Mutations in an antibody Fv directed at NWMN_1555

The target was the MPN domain of the Staphylococcus aureus UPF0758 protein NWMN_1555.

Target sequence: KITQPSDVADYMIPTMKDLTQEHFVILLLNSKNVVIKETCVFKGTLNSSIVHPREIFSIAVRENANAIIAVHNHPSGDVTPSQEDIITTMRLKECGLILGIDLLDHIIIGDNRFTSLVEAGYF

Starting Fv, with its heavy and light chains each numbered sequentially: VH: QVQLQQSGPRLVRPSQTLSLTCAISGDPVNSRGSYWSWIRQSPSRGLEWLGRTYPYDSGSNDYAVSVKSRITVNPDTSRNQFTLQLNSVTPEDTALYYCARTYKYLNHFNIWGQGTLVTVSS VL: QSALTQPASVSGSPGQSITISCTGTSSNIGYSDSVSWYQQHPDKAPKVLLYEANKRVSGVSSRFSGSKSGNTASLTISGLQAEDQADYHCSSESSDEPYVFGGGTKLTVL

The predicted pose of the binder on its target:
Amino acid sequence: KITQPSDVADYMIPTMKDLTQEHFVILLLNSKNVVIKETCVFKGTLNSSIVHPREIFSIAVRENANAIIAVHNHPSGDVTPSQEDIITTMRLKECGLILGIDLLDHIIIGDNRFTSLVEAGYF
Amino acid sequence: QVQLQQSGPRLVRPSQTLSLTCAISGDPVNSRGSYWSWIRQSPSRGLEWLGRTYPYDSGSNDYAVSVKSRITVNPDTSRNQFTLQLNSVTPEDTALYYCARTYKYLNHFNIWGQGTLVTVSS
Amino acid sequence: QSALTQPASVSGSPGQSITISCTGTSSNIGYSDSVSWYQQHPDKAPKVLLYEANKRVSGVSSRFSGSKSGNTASLTISGLQAEDQADYHCSSESSDEPYVFGGGTKLTVL
Repeated sequence: KITQPSDVADYMIPTMKDLTQEHFVILLLNSKNVVIKETCVFKGTLNSSIVHPREIFSIAVRENANAIIAVHNHPSGDVTPSQEDIITTMRLKECGLILGIDLLDHIIIGDNRFTSLVEAGYF
Repeated sequence: QVQLQQSGPRLVRPSQTLSLTCAISGDPVNSRGSYWSWIRQSPSRGLEWLGRTYPYDSGSNDYAVSVKSRITVNPDTSRNQFTLQLNSVTPEDTALYYCARTYKYLNHFNIWGQGTLVTVSS
Repeated sequence: QSALTQPASVSGSPGQSITISCTGTSSNIGYSDSVSWYQQHPDKAPKVLLYEANKRVSGVSSRFSGSKSGNTASLTISGLQAEDQADYHCSSESSDEPYVFGGGTKLTVL
């Protein structure tokens, strides 16, 4: 059950901190904020044209998700969001609002550190 | 980015109504999960939560016991803002007023306005 | 009259550790683990450091730690630095209101 950003970080850091390229993962949540599925939707340099809401939300609809959380790593260890990270986040947020499958947060994982974009006020 | 910009008068006479506005950018005032609060700060009492609005769906408001007979917090979706009205003010209401957001997923005030110092005096 | 009691001031020298207490009742601090700590520099809005008594907000230095026992919560700052000089506020959920605050503690770095 996910109730705060550190719950996501504690869950994801062990598997993502040492990856050598960016992995973009979505966590699908039910109405009780329990993770029902974790799926990697992209590997490689994050680009807003590559991470498309249609692909993400088609999975979310099929799995009957109530909400999603986006997670990706920065191999550099730096957890500062890039402009592409922000653009992608806002697209997913807008689509989630329309579909009723909210993007609750976007977490960036680095060297045993994380940034929560919602906690930092990006959305 | 979500930002809160406050406006309103800095001087209010006793017995009048204190009205402050908090304009929101980057998040709709009626977005799911966002609670919008007013908090004030004075040297003698420190920080004091006054009330909040949650306009999503059917909407709800909560007010602190100390002010609930005099306070109203109103969302305005057309202007994407929310307001504080505090009736029948006295000099005891002199304080630095903040608006702030909590998000249901988060359990703390993660975004604050810049603060508005309001003096209540003749 | 604040719902939660904090010392009015605390001081320490660079490199030392200091602890700020926040004492309430079974109706607030003792009611749940929903205790938060805020740092406030002069002329700035408060900034959250810790929530749920001991969890750090992302990006907050590990020098800040929190604990709670019974009706008292504590904020500890280790390796004190000049920029830590600020006011510190605790908050808690209570049985009657979603948020109650302490009176604040002024930390002076000597």

All structures and binding effects described here were computed, not measured.

1. The first mutation, light Y51T, replaced a framework tyrosine that lay against target Gln4 and hydrogen-bonded to Ser6. With Y51T, the predicted association improved, and the variant became the incumbent, the design on which further mutations were made. Threonine gave up the Ser6 bond and formed one with Gln4, suggesting that a short polar side chain fitted beside this glutamine better than a broad ring.

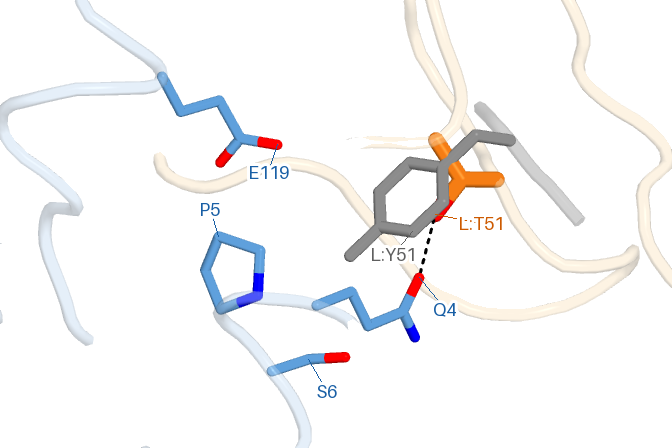
Light Y51T, with the old side chain in gray, the new in orange, and target Gln4, Pro5, Ser6 and Glu119 in blue. These views use one predicted model apiece and draw its polar contacts as dashes; the text follows the consensus of the predictions, so the two can differ.

2. Light N28D introduced a negative charge in CDR-L1, where the asparagine had no lasting contact with the target. Under this mutation, computed affinity held steady, and the incumbent stayed. Aspartate made no lasting contact either, which probably explained the indifference, although some heavy-chain contacts shifted.

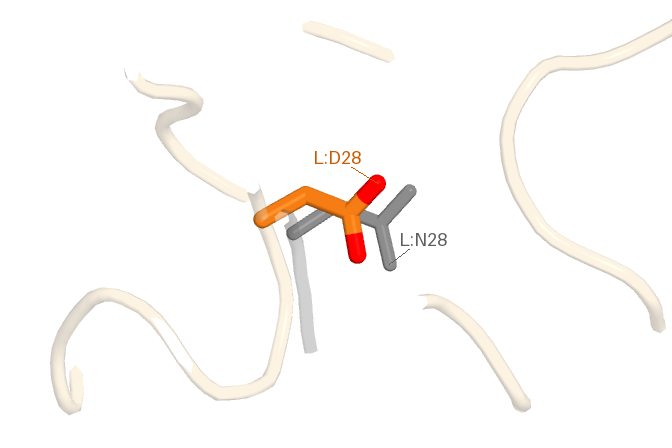
Light N28D, with no target residue near enough to be drawn.

3. This round paired light K55T and V57R in CDR-L2. Lys55 had touched target Gln4 and formed a salt bridge with Asp10, while Val57 had rested on target Glu119. The pair registered no appreciable change in predicted binding and was not kept. Arg57 gained a salt bridge to Glu119, but Thr55 only grazed the target, and heavy Arg32 lost its bridge to target Asp102. Gains and losses may have cancelled.

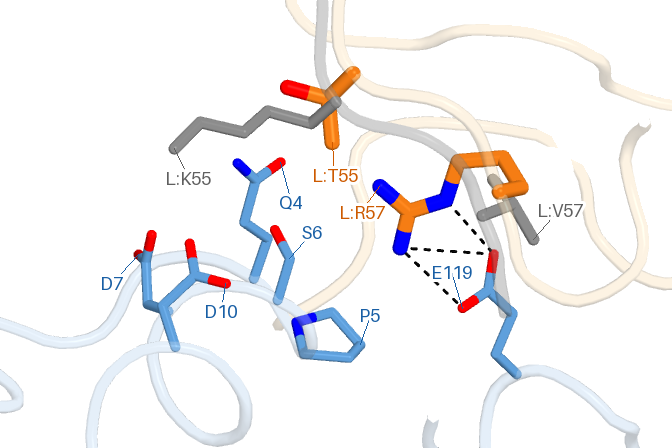
Light K55T and V57R with target Gln4, Ser6, Asp10 and Glu119.

4. Heavy Y105T shortened a CDR-H3 tyrosine that nestled among target Ile2, Thr3, Gln4, Pro5, Ile69 and Val118 and hydrogen-bonded to target Asp105. The modelled consequence for complex formation was a loss, so tyrosine stayed. Threonine made only a backbone hydrogen bond with Gln4 and a contact with target Leu104. It was apparently too small to fill the space or carry its hydroxyl as far as the aspartate.

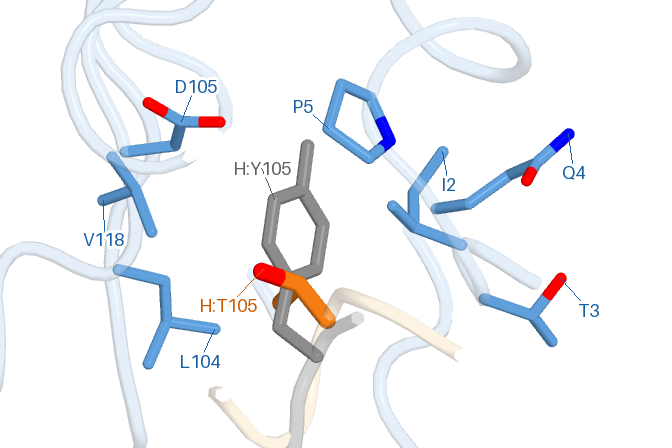
Heavy Y105T with target Ile2 through Pro5, Leu104, Asp105 and Val118.

5. Light K55Y put an aromatic ring in place of the lysine that met target Gln4 and Asp10. Relative to the incumbent, it weakened the predicted association and was discarded. Tyrosine lay against Gln4 and Ser6 without the salt bridge, and heavy Arg32 lost its hold on target Asp102. The bulky ring may have displaced the binder enough to disturb contacts elsewhere.

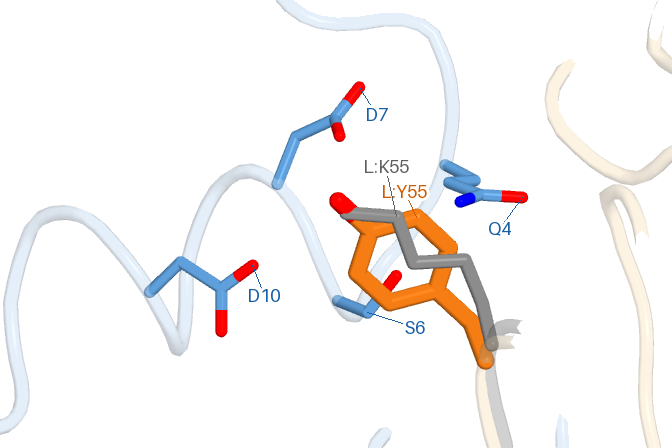
Light K55Y with target Gln4, Ser6, Asp7 and Asp10.

6. Light K55Q exchanged the same lysine, the partner of target Asp10, for a neutral amide. The variant's computed affinity seemed the same as the incumbent's, and lysine was retained. Glutamine kept the contact with target Gln4 and hydrogen-bonded to Ser6. The salt bridge thus appeared replaceable, making lost charge alone an unlikely explanation for the tyrosine result.

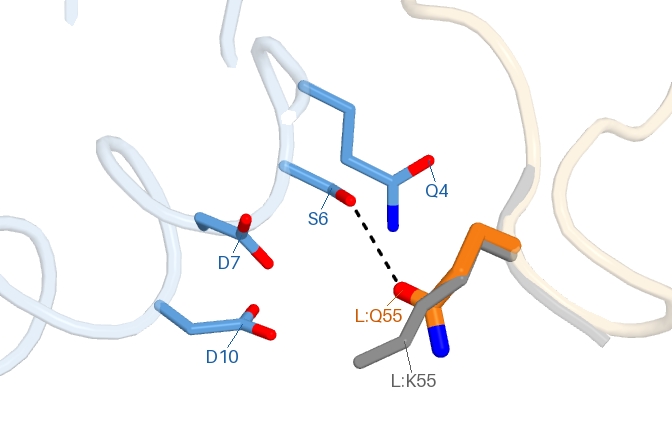
Light K55Q with target Gln4, Ser6, Asp7 and Asp10.

7. Heavy H108K altered a CDR-H3 histidine that touched and hydrogen-bonded to target Glu119. With H108K, the predicted association seemed to hold, and the incumbent stood. Lysine formed a salt bridge with the same glutamate. Charged groups must shed water to pair, which may have left the bridge worth no more than the hydrogen bond it replaced.

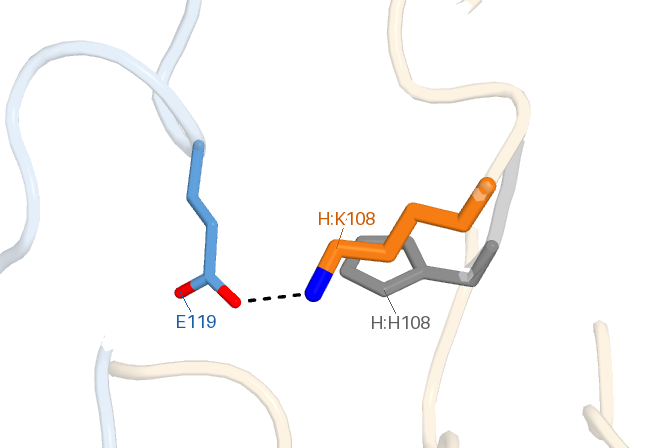
Heavy H108K with target Glu119.

8. Heavy G33N added a side chain in CDR-H1, where glycine had made no persistent target contact. Under G33N, modelled affinity went up, and the variant became the incumbent. Asparagine hydrogen-bonded to target Asp102, a loop residue already paired with heavy Arg32, while heavy Arg101 and Tyr103 gained bonds to the target backbone. An extra donor beside the carboxylate plausibly helped, though replacing a flexible glycine could also have steadied CDR-H1.

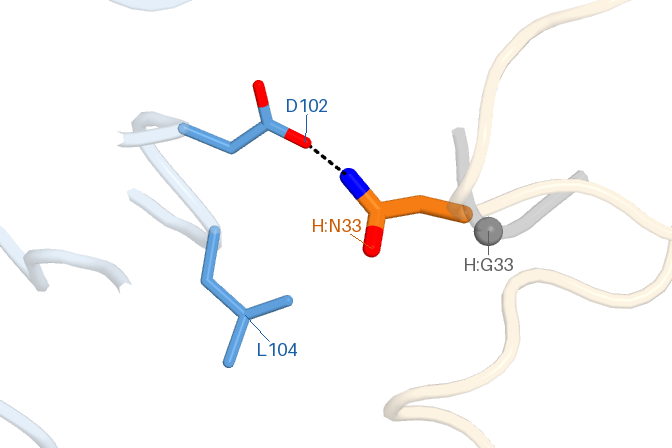
Heavy G33N with target Asp102 and Leu104.

9. Heavy Y103R in CDR-H3 came with light S95D in CDR-L3. The tyrosine had lain against target Leu104 and Val118 and bonded to the Leu104 backbone; the serine had no regular partner on the target. The result was a slight predicted improvement, and both mutations entered the incumbent. Arginine kept only the Val118 contact and Asp95 gained none, so the contacts did not explain the gain, and this round alone could not assign it to either mutation.

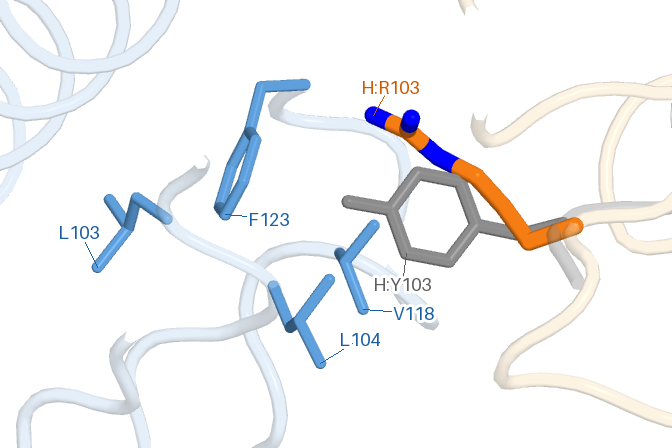
Heavy Y103R with target Leu103, Leu104, Val118 and Phe123.

10. Light S58V replaced a CDR-L2 serine that sat against the target strand at Phe114 and Thr115 and hydrogen-bonded to Glu119. Relative to the incumbent, it weakened the computed association, and serine stayed. Valine preserved the strand contacts but had no hydroxyl to offer the glutamate. That was the likely cost, perhaps compounded by heavy Tyr105 slipping away from target Ile69 and Val118.

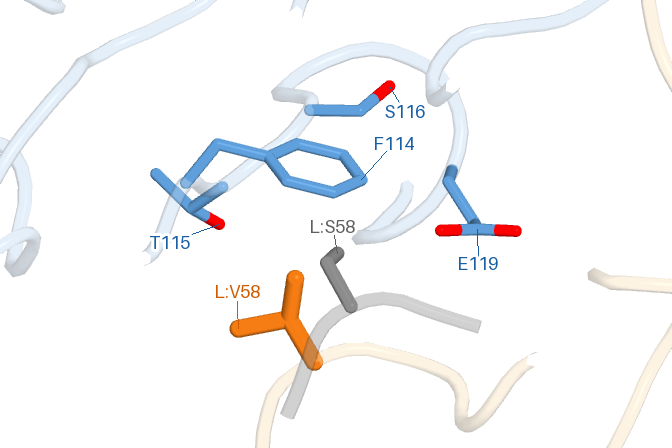
Light S58V with target Phe114, Thr115, Ser116 and Glu119.

11. Heavy L106Y enlarged a CDR-H3 leucine in contact with target Pro5 and Glu119. The variant's expected affinity was about that of the incumbent, and it was not carried forward. Tyrosine retained both contacts and also reached target Gln4, while other contacts were traded around the interface. The site seemed to have room for a ring without rewarding it.

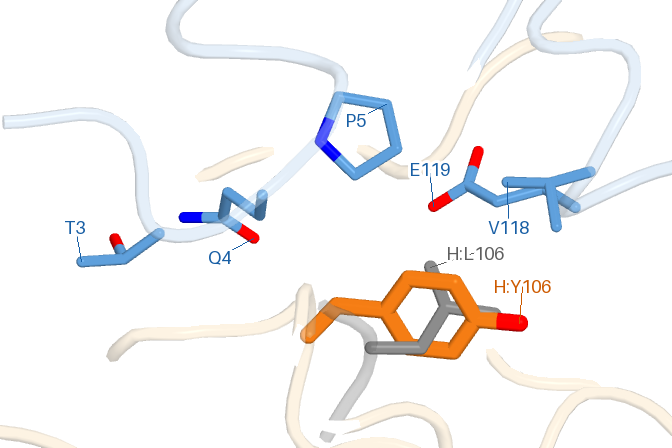
Heavy L106Y with target Gln4, Pro5, Val118 and Glu119.

12. Light K55H changed the CDR-L2 lysine, which in the current incumbent merely brushed target Gln4 and Ser6. With K55H, the modelled association held, and the incumbent remained. In a shifted pose, histidine met target Phe114 and hydrogen-bonded to Glu119, while the start of the heavy chain lost contacts with target Gly121 and Tyr122. The interface appeared to have been rearranged at no net profit.

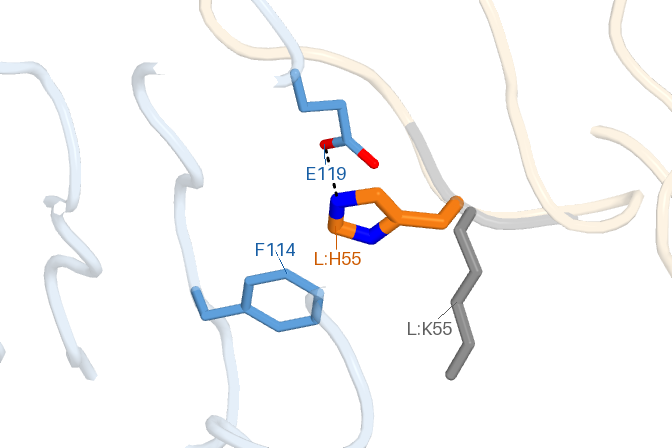
Light K55H with target Phe114 and Glu119, the old binder superimposed on the new pose.

13. Heavy R32K substituted the CDR-H1 arginine that formed a salt bridge with target Asp102 and bonded to the backbone of Asn66 and Gly100. Under R32K, predicted affinity stayed level, and arginine was kept. Lysine maintained the salt bridge but not the backbone bonds, which suggested that those bonds were dispensable and that either cation could serve.

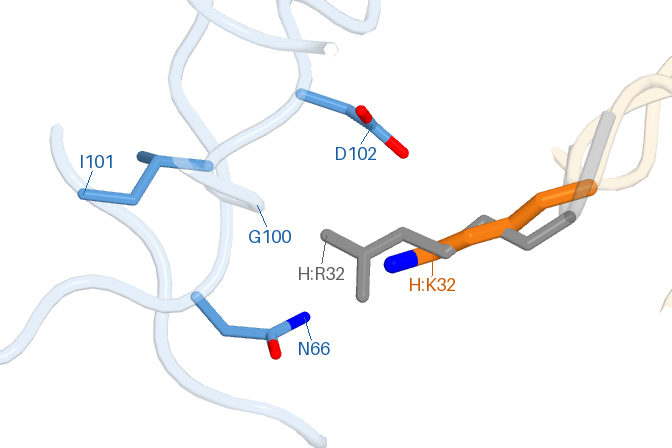
Heavy R32K with target Asn66, Gly100, Ile101 and Asp102.

14. This round combined heavy S31A, at a CDR-H1 position with no stable target contact, and light T51Y, at the threonine bonded to target Gln4. The prediction was a regression from the incumbent, and neither was adopted. Ala31 stayed out of contact. The restored tyrosine lay on Gln4 and bonded to target Ser6, while light Ser58 lost its bond to target Glu119. Round 1 pointed to the tyrosine as the likelier cause, though alanine was never tested alone.

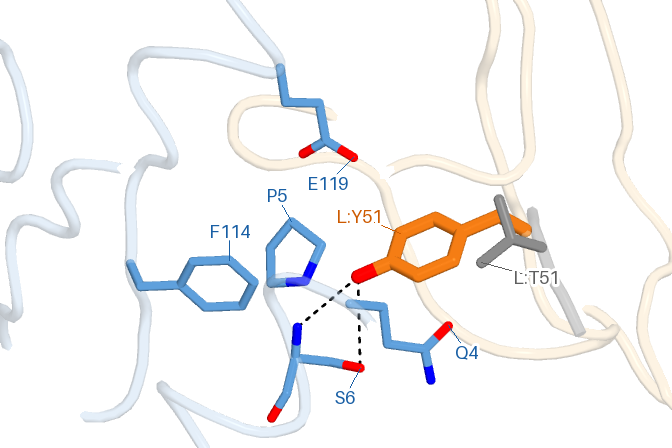
Light T51Y with target Gln4, Pro5, Ser6, Phe114 and Glu119.

15. Heavy N33G removed the asparagine bonded to target Asp102, and light Y99W enlarged a CDR-L3 residue with no sustained target contact. The computed consequence for complex formation was negligible, and the incumbent stayed. Neither new residue engaged the target, and heavy Arg32 also lost its bridge to Asp102. The contacts did not account for this tolerance: tryptophan may have compensated indirectly, or Asn33 may have mattered less than in round 8.

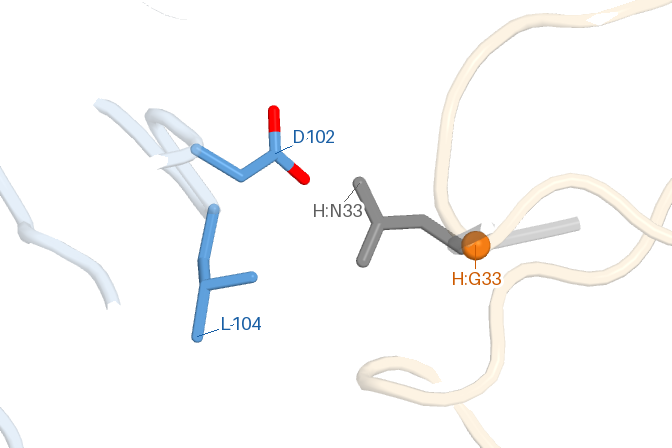
Heavy N33G with target Asp102 and Leu104.

16. Heavy R103Y reverted the arginine resting on target Val118, leaving light Asp95 in place. Relative to the incumbent, it weakened the predicted association and was dropped. Tyrosine recovered its packing and backbone bond at target Leu104, but heavy Asn110 and light Ser58 lost bonds to target Glu119. This isolated a benefit of arginine, possibly that it let the binder settle better against the glutamate.

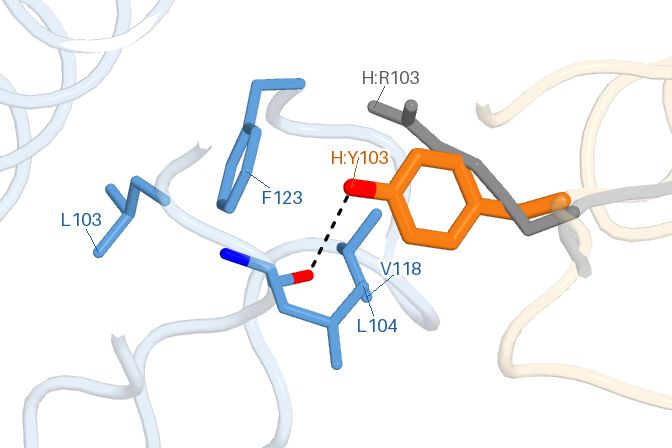
Heavy R103Y with target Leu103, Leu104, Val118 and Phe123.

17. Heavy R103F replaced the same arginine beside target Val118 with a ring lacking a hydroxyl. The variant's computed affinity was lower than the incumbent's, so arginine remained. Phenylalanine touched target Leu104 and Val118, and CDR-H1 contacts rearranged, but the Glu119 bonds were not lost. Their loss therefore could not explain both aromatic results; a preference for a flexible, positive side chain was the more consistent inference.

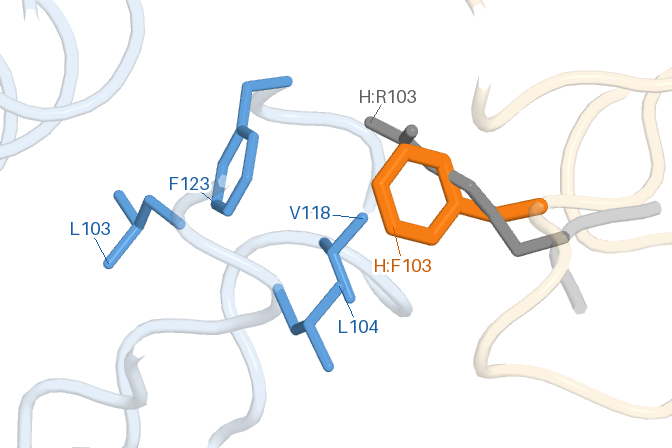
Heavy R103F with target Leu103, Leu104, Val118 and Phe123.

The best design was the incumbent established in round 9, carrying heavy G33N and Y103R and light Y51T and S95D. Its predicted binding was far better than that of the starting Fv, with moderate confidence in the modelled interface.

Final sequence: VH: QVQLQQSGPRLVRPSQTLSLTCAISGDPVNSRNSYWSWIRQSPSRGLEWLGRTYPYDSGSNDYAVSVKSRITVNPDTSRNQFTLQLNSVTPEDTALYYCARTRKYLNHFNIWGQGTLVTVSS VL: QSALTQPASVSGSPGQSITISCTGTSSNIGYSDSVSWYQQHPDKAPKVLLTEANKRVSGVSSRFSGSKSGNTASLTISGLQAEDQADYHCSSESDDEPYVFGGGTKLTVL

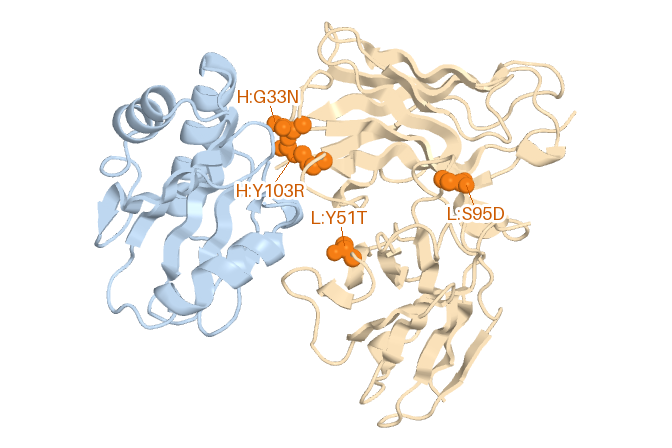
The final complex, with the target in pale blue, the binder in pale orange and the side chains that differ from the start as orange spheres.

On the heavy chain, the predictions favored a large, hydrogen-bonding ring at Tyr105, spanning target Pro5, Ile69, Asp105 and Val118, together with arginine at position 103. Target Asp102 was suited by a cation at heavy 32 and, less certainly, asparagine at heavy 33. On the light chain, they favored small hydroxyl side chains: Thr51 for target Gln4 and Ser58 for target Glu119. Heavy 106 accepted leucine or tyrosine, heavy 108 histidine or lysine, and light 55 several polar residues.

The changes to avoid, by the same predictions, were shrinking heavy Tyr105 to threonine, making light Ser58 nonpolar, and placing tyrosine at light 51 or 55 or either tyrosine or phenylalanine at heavy 103. Extra packing or a new salt bridge did not by itself raise the expected affinity.